Side-chain preferences of a minibinder against a RING-type domain-containing protein

The starting design was a 69-residue, four-helix minibinder that lay across a mostly helical surface of a RING-type domain-containing protein from Caenorhabditis brenneri. All structures and binding effects described here, however plausible, were computed rather than measured.

Target sequence: MSTTQREDRLRNLQLARIKSETEEIKKKSADADAEIEALEQEIKRLDEGIKNVESTSWQSRFKNNRRLNCRNCGLKCNTTSKKPVALKCRHTICLPCFWQNYVASRDTHLRLNPRPIRVPVIFPCCQQHTNMPYDLIQQNVPKSHTTLQILEICEAE

Starting design: MTAREIITLIEAFRAETDAERAMELAYRILDLADNNPGPLVERLRNSPTVRAIRFRLLALFDEAEEAAQ

Co-folded model of the target and the binder:
Amino acid sequence: MSTTQREDRLRNLQLARIKSETEEIKKKSADADAEIEALEQEIKRLDEGIKNVESTSWQSRFKNNRRLNCRNCGLKCNTTSKKPVALKCRHTICLPCFWQNYVASRDTHLRLNPRPIRVPVIFPCCQQHTNMPYDLIQQNVPKSHTTLQILEICEAE
Amino acid sequence: MTAREIITLIEAFRAETDAERAMELAYRILDLADNNPGPLVERLRNSPTVRAIRFRLLALFDEAEEAAQ
Repeated sequence: MSTTQREDRLRNLQLARIKSETEEIKKKSADADAEIEALEQEIKRLDEGIKNVESTSWQSRFKNNRRLNCRNCGLKCNTTSKKPVALKCRHTICLPCFWQNYVASRDTHLRLNPRPIRVPVIFPCCQQHTNMPYDLIQQNVPKSHTTLQILEICEAE
Repeated sequence: MTAREIITLIEAFRAETDAERAMELAYRILDLADNNPGPLVERLRNSPTVRAIRFRLLALFDEAEEAAQ
């Protein structure tokens, strides 16, 4: 067998392998596209089941709901200066109240133990403590996505 | 697929009559929608359906507290 015959044979095997892999990829892509389209139809069906009147009346019903108020200071949370914090207990605490208690707890724990550990943030309304790192900056305090989105919707009214 | 799981949970949520079980379903739906990547998940996150679930969750808290009294 000449060198040219061996080179042609190897190239043909590579081409056959590439063709087979290409067809498999095409089939997987088509199957995924079909599944995506089916899910898009399901989402559209779910959305069409929502009454327009209900969607527009929520803002007036929930704008003053007491669960949008901070359980510590009593003031309403908002999307700017009093953002709702994500707590394990899911009570509503605004960022300024959370930060105040974090700083106090951090300062106390650093006096007792100079090695960094987690800082418990405690509120009377919560049976579970939210533990934060000692080097937390206020900007990085986790926010409650659900409460924040409700506030965004209500404030856009 | 995560989007399919969210859709399944939404259907279960709509059928649920117990307030505490409905709250658990709503939290799970919102956790999946808010914390997972993907264009279908993002569409669900921003959909009128999931928006309605966020507001319904506030109402369910009130119903659960009333039932506990």

Binder helices 1 and 3 rested along the target helix spanning Glu35 to Asp47. Helix 4 ran from target Asp47 across a hydrophobic patch, including Trp58, Phe62 and Ile150, to Arg66 and Arg67. Each variant was made from the best design so far, the template, and its replacements were kept only if predicted binding improved.

1. The L58V and E65P variant was predicted to be a weaker binder than the template. Binder Leu58 had contacted target Phe62, Arg67 and Ile150, while Glu65 paired with target Arg66 and Arg67. No reliable pose emerged. Valine's shorter reach, the lost charge or proline's disruption of helix 4 could each have contributed.

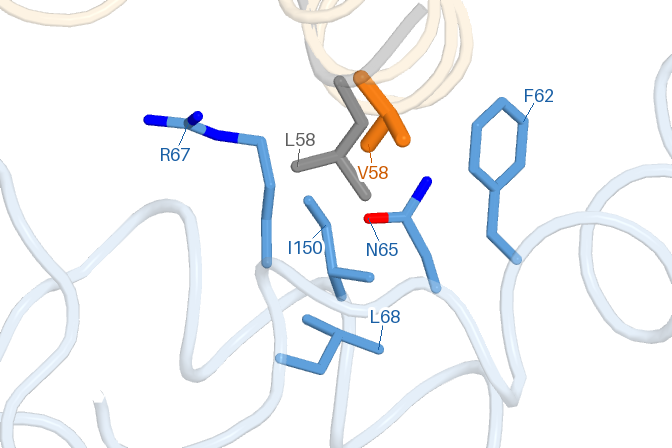
L58V overlaid on the template's pose, with the old side chain gray, the new one orange and target residues, including Phe62, Arg67 and Ile150, blue. Each close-up shows one of several predicted models, with close polar atoms joined by dashes; a bond that most other predictions lack is treated as absent in the text.

2. The predicted affinity of the R43E and F55I variant came out behind the template's. Binder Arg43 had leaned on target Ile43, and Phe55 had nestled among target Trp58, Phe62, Ile150, Ile153 and Cys154. The variant could not be placed confidently, perhaps because isoleucine filled that patch less well than an aromatic ring.

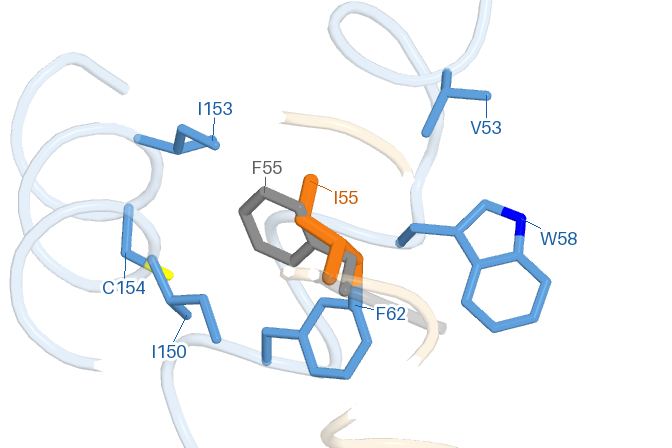
F55I among target Trp58, Phe62, Ile150 and Ile153.

3. Carrying T49S and F61L, the binder formed a stronger modelled interaction than the template did. Ser49 gave up threonine's packing against target Leu46 but kept the hydrogen bonds to Leu46 and Asp47, and Leu61 met target Arg67 as phenylalanine had. New contacts from binder Asn46 to target Gln149 and binder Pro48 to target Ile50 may have helped. This variant became the template.

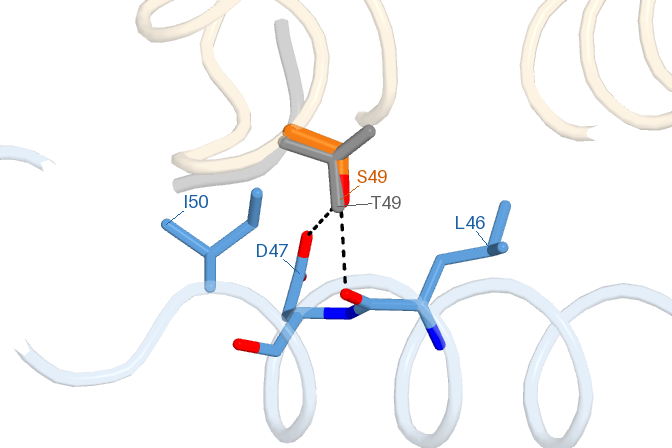
T49S beside target Leu46, Asp47 and Ile50.

4. With N35D and L58F in place, the binder was predicted to outperform the template. Phe58 retained leucine's contacts and added target Asn65 and Leu68, suggesting that the larger ring filled the site better. Position 35 had no persistent contact before or after, although nearby binder Asp31 gained a salt bridge to target Arg90. Both replacements were carried forward.

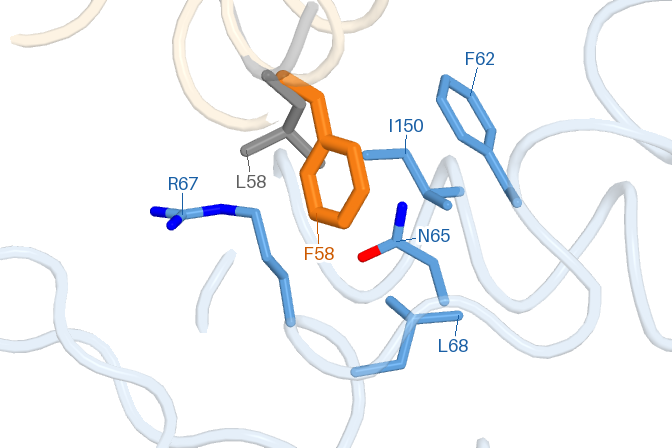
L58F among target Phe62, Asn65, Arg67, Leu68 and Ile150.

5. The L40M and P48D variant was computed to be a far weaker binder than the template. Met40 reproduced leucine's contacts with target Ile36, Leu39 and Glu40. Binder Asp48 stayed against target Asp47, as proline had, and added a backbone hydrogen bond, but repulsion between the two acids may have outweighed it.

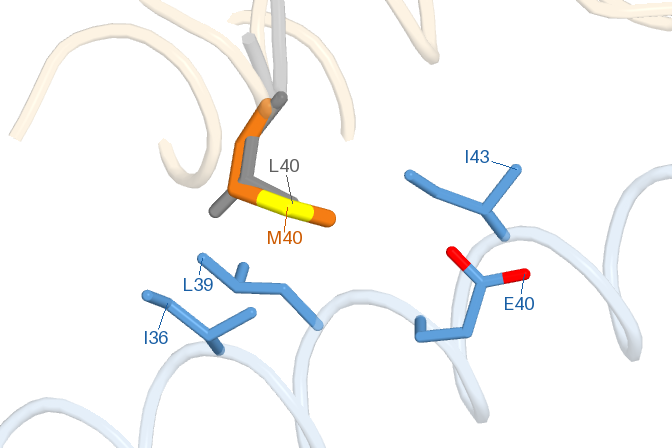
L40M beside target Ile36, Leu39, Glu40 and Ile43.

6. The expected affinity of the I7R and E63D variant fell far behind the template's. Binder Ile7 had covered target Glu42, Ile43 and Leu46. Arginine formed a salt bridge with Glu42 but left both hydrophobic residues and approached the target's like-charged Arg45, probably a poor exchange. Binder Asp63 preserved glutamate's pairing with target Arg61.

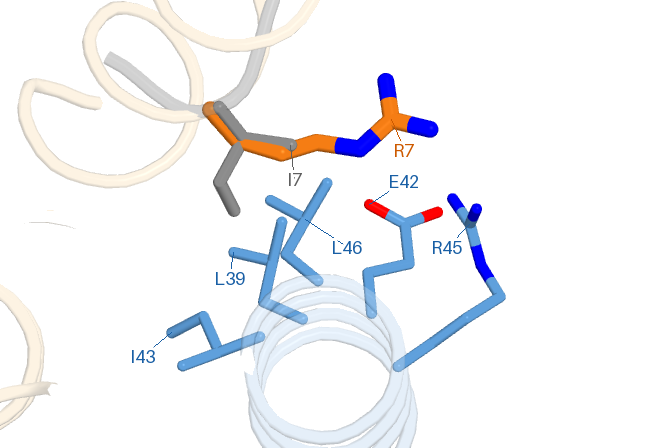
I7R near target Glu42, Ile43, Arg45 and Leu46.

7. Carrying R54I and D62N, the binder formed a far weaker predicted interaction than the template did. Ile54 still lay against target Thr146 and Gln149 but could not supply arginine's hydrogen bonds to them. That loss seemed the likelier cause, since binder Asn62 kept aspartate's hydrogen bond to target Asn65.

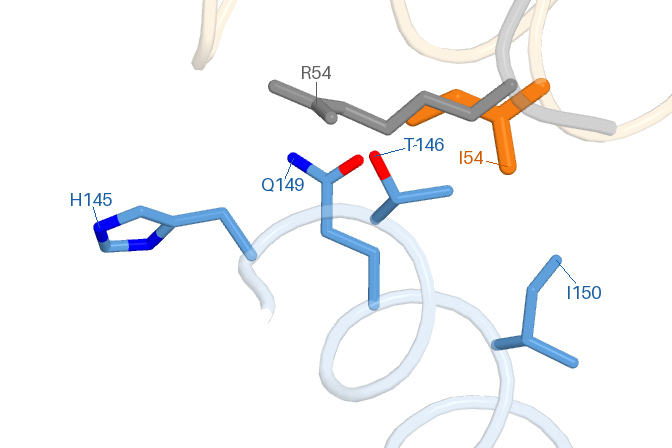
R54I beside target His145, Thr146, Gln149 and Ile150.

8. With I7K and R14Y in place, the binder was predicted to underperform the template. Lys7 traded packing against target Ile43 and Leu46 for a salt bridge with Glu42. Tyr14 reached target Ile50 and Glu54 but lost arginine's packing and hydrogen bond to target Leu46. The new contacts apparently did not make up for the old.

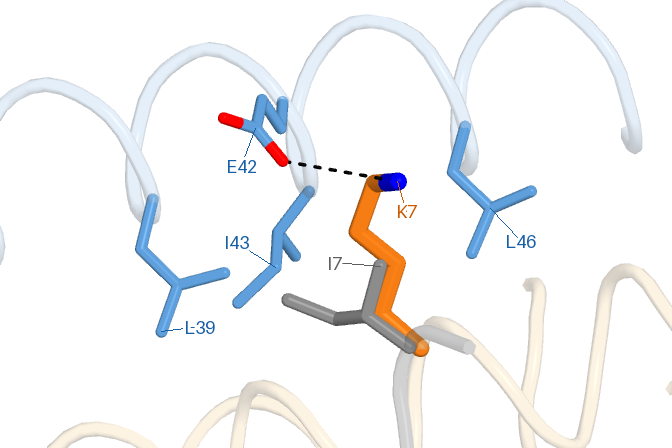
I7K near target Leu39, Glu42, Ile43 and Leu46.

9. The L40S and R54T variant was modelled as a weaker binder than the template. Ser40 only grazed the target helix where leucine had covered Ile36, Leu39 and Glu40. Binder Thr54 touched target Ile150 but lacked arginine's hydrogen bonds to Thr146 and Gln149. Either shortening could have explained the decline.

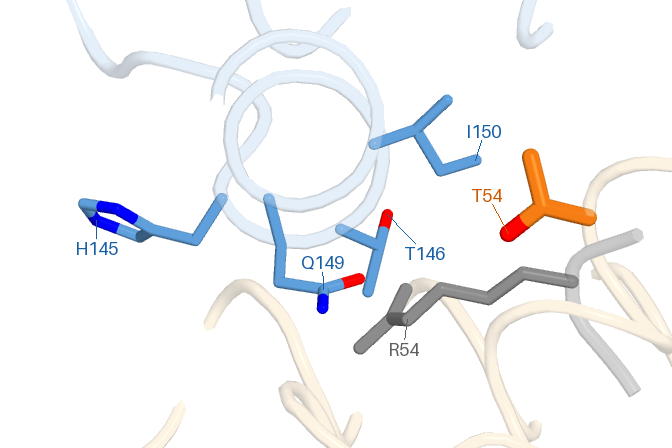
R54T beside target His145, Thr146, Gln149 and Ile150.

10. The computed affinity of the R4V and I7N variant came out far behind the template's. Binder Arg4 had paired with target Glu35 and rested on Leu39, while Ile7 covered target Ile43 and Leu46. The pose was uncertain, but losing both a charge and a hydrophobic side chain plausibly loosened helix 1's hold.

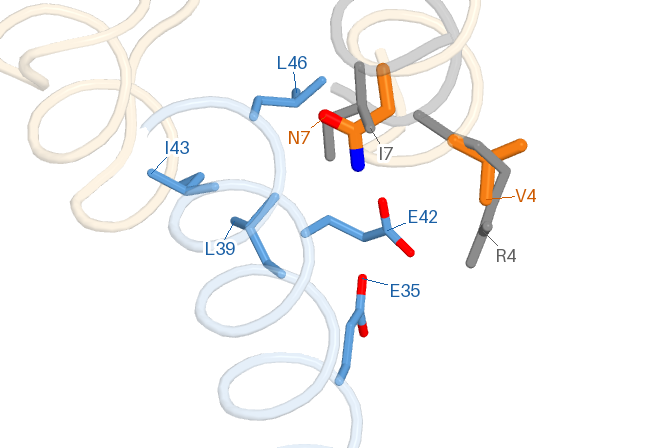
R4V and I7N along target Glu35, Leu39, Glu42, Ile43 and Leu46.

11. Carrying R43Y and E65M, the binder was expected to interact far more weakly than the template. Arg43 had contacted target Ile43, and binder Glu65 had made a salt bridge to target Arg67 that neutral methionine could not form. Without a dependable pose, the cause remained unresolved.

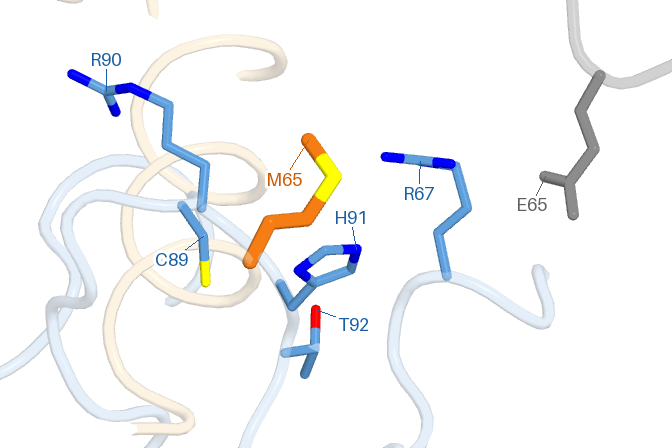
E65M overlaid on the template's pose, near target Arg67, Cys89 and Arg90.

12. With I7A and R14Y in place, the binder fell far short of the template in predicted binding. Ala7 scarcely reached target Glu42 and Leu46, which isoleucine had covered, and Tyr14 again left target Leu46 for Ile50. Variant 8 shared R14Y and lost less, suggesting that lysine's length or charge recovered something alanine could not.

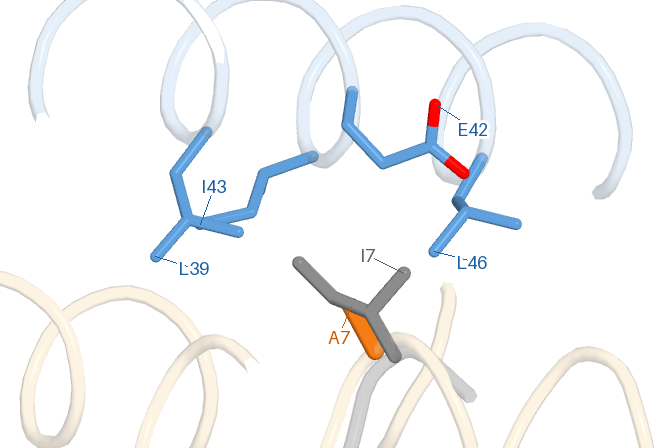
I7A near target Leu39, Glu42, Ile43 and Leu46.

13. The P48T and A59D variant was predicted to be a weaker binder than the template. Thr48 kept proline's contact with target Asp47 and also touched Ile50. Asp59 exchanged alanine's contact with target Trp58 for Phe62, and took over the salt bridge to target Arg61 from binder Glu63. These contacts did not readily explain the loss.

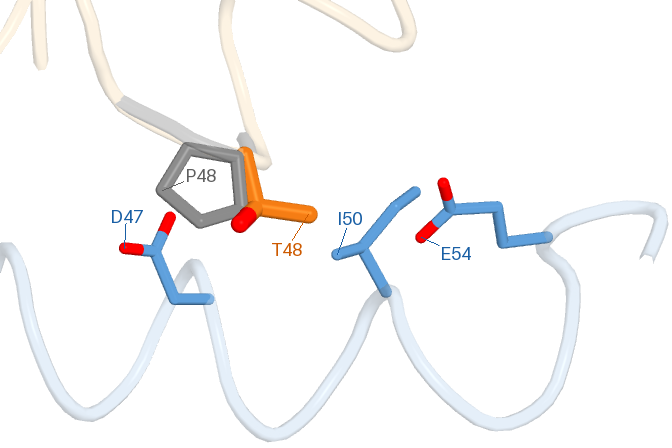
P48T beside target Asp47, Ile50 and Glu54.

14. The modelled affinity of the P48L and A59G variant trailed far behind the template's. Leu48 remained against target Asp47, but Gly59 lost alanine's contact with target Trp58, and the binder shifted position. Removing proline from the start of helix 4 and placing glycine within it may have made the helix too flexible.

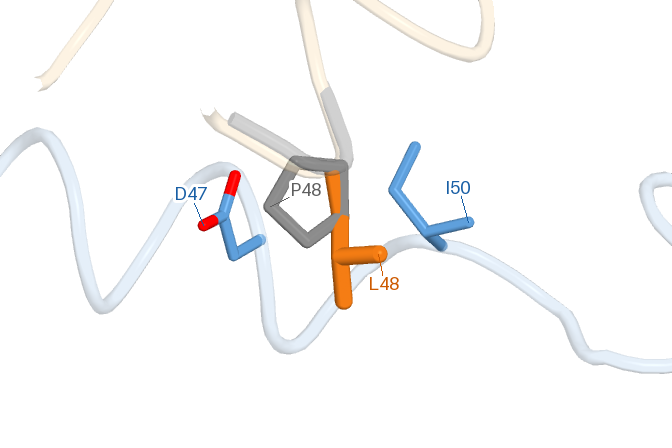
P48L beside target Asp47 and Ile50.

15. Carrying R45V and R51T, the binder formed a far weaker computed interaction than the template did. Binder Arg45 had lain against target His145 and hydrogen-bonded through its backbone to Gln149, whereas valine merely brushed Gln149. Position 51 made only glancing contact before and after, so position 45 was the likelier source.

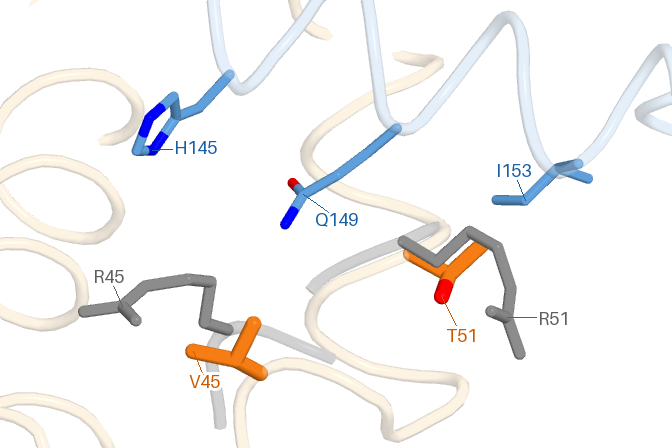
R45V and R51T near target His145, Gln149 and Ile153.

16. With M23R and A59E in place, the binder was predicted to outperform the template. Glu59 kept alanine's contact with target Trp58, added Phe62 and paired with Arg61, while position 23 had no lasting contact in either form. Changes elsewhere, including a salt bridge from binder Asp62 to target Arg67, matched those in variant 13. The difference may therefore have lain in glutamate's longer reach, the retained Pro48 or an indirect effect of Arg23. Both replacements were kept.

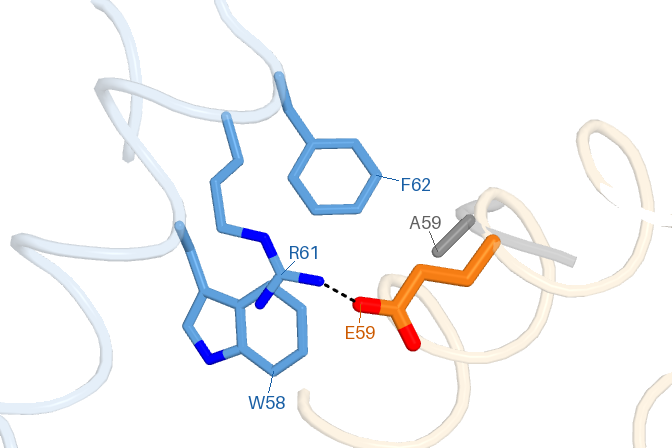
A59E beside target Trp58, Arg61 and Phe62.

17. The predicted affinity of the A3T and S47D variant came out far behind the template's. Thr3 met target Leu39 more fully than alanine had. In the binder's loop, Ser47 had skimmed the target's Asp47, whereas the new aspartate lay against target Ile43. An acid on a hydrophobic residue with acidic neighbors was plausibly costly, and binder Ile7 also lost contact with target Leu46.

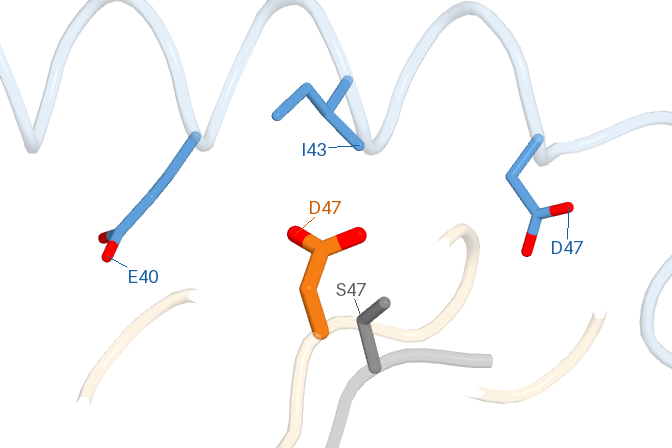
S47D near target Glu40, Ile43 and Asp47.

The best design overall was variant 16, which combined M23R, N35D, T49S, L58F, A59E and F61L. It was predicted to bind far better than the starting design, with a confidently modelled interface.

Final design: MTAREIITLIEAFRAETDAERARELAYRILDLADDNPGPLVERLRNSPSVRAIRFRLFELLDEAEEAAQ

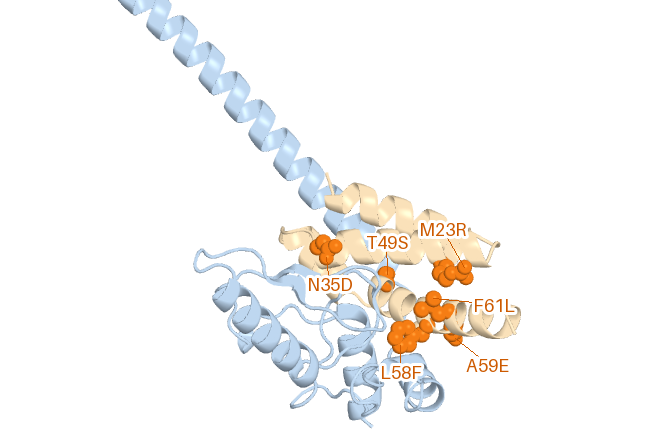
The final complex, with the target pale blue, the binder pale orange and side chains that differ from the start as orange spheres.

Because replacements came in pairs, preferences at single positions remained inferences. On the target's hydrophobic patch, the predictions favored aromatic rings at binder positions 55 and 58, bordered by acids at 59, 62 and 65 that paired with target Arg61, Arg66 and Arg67. Along the target's Glu35 to Asp47 helix, they favored hydrophobic binder residues, Ile7 and Leu40, together with Arg14, Pro48 and a small hydrogen-bonding side chain at 49. Near target His145, Thr146 and Gln149, they favored arginines at binder positions 45 and 54.

The predictions disfavored acids at binder positions 47 and 48, charged, polar or very small residues at 7, shortened side chains at the main contacts, and glycine or proline inside helix 4. New salt bridges accompanied predicted gains where hydrophobic packing was preserved, as with binder Glu59, and losses where they displaced it, as with Arg7 and Lys7.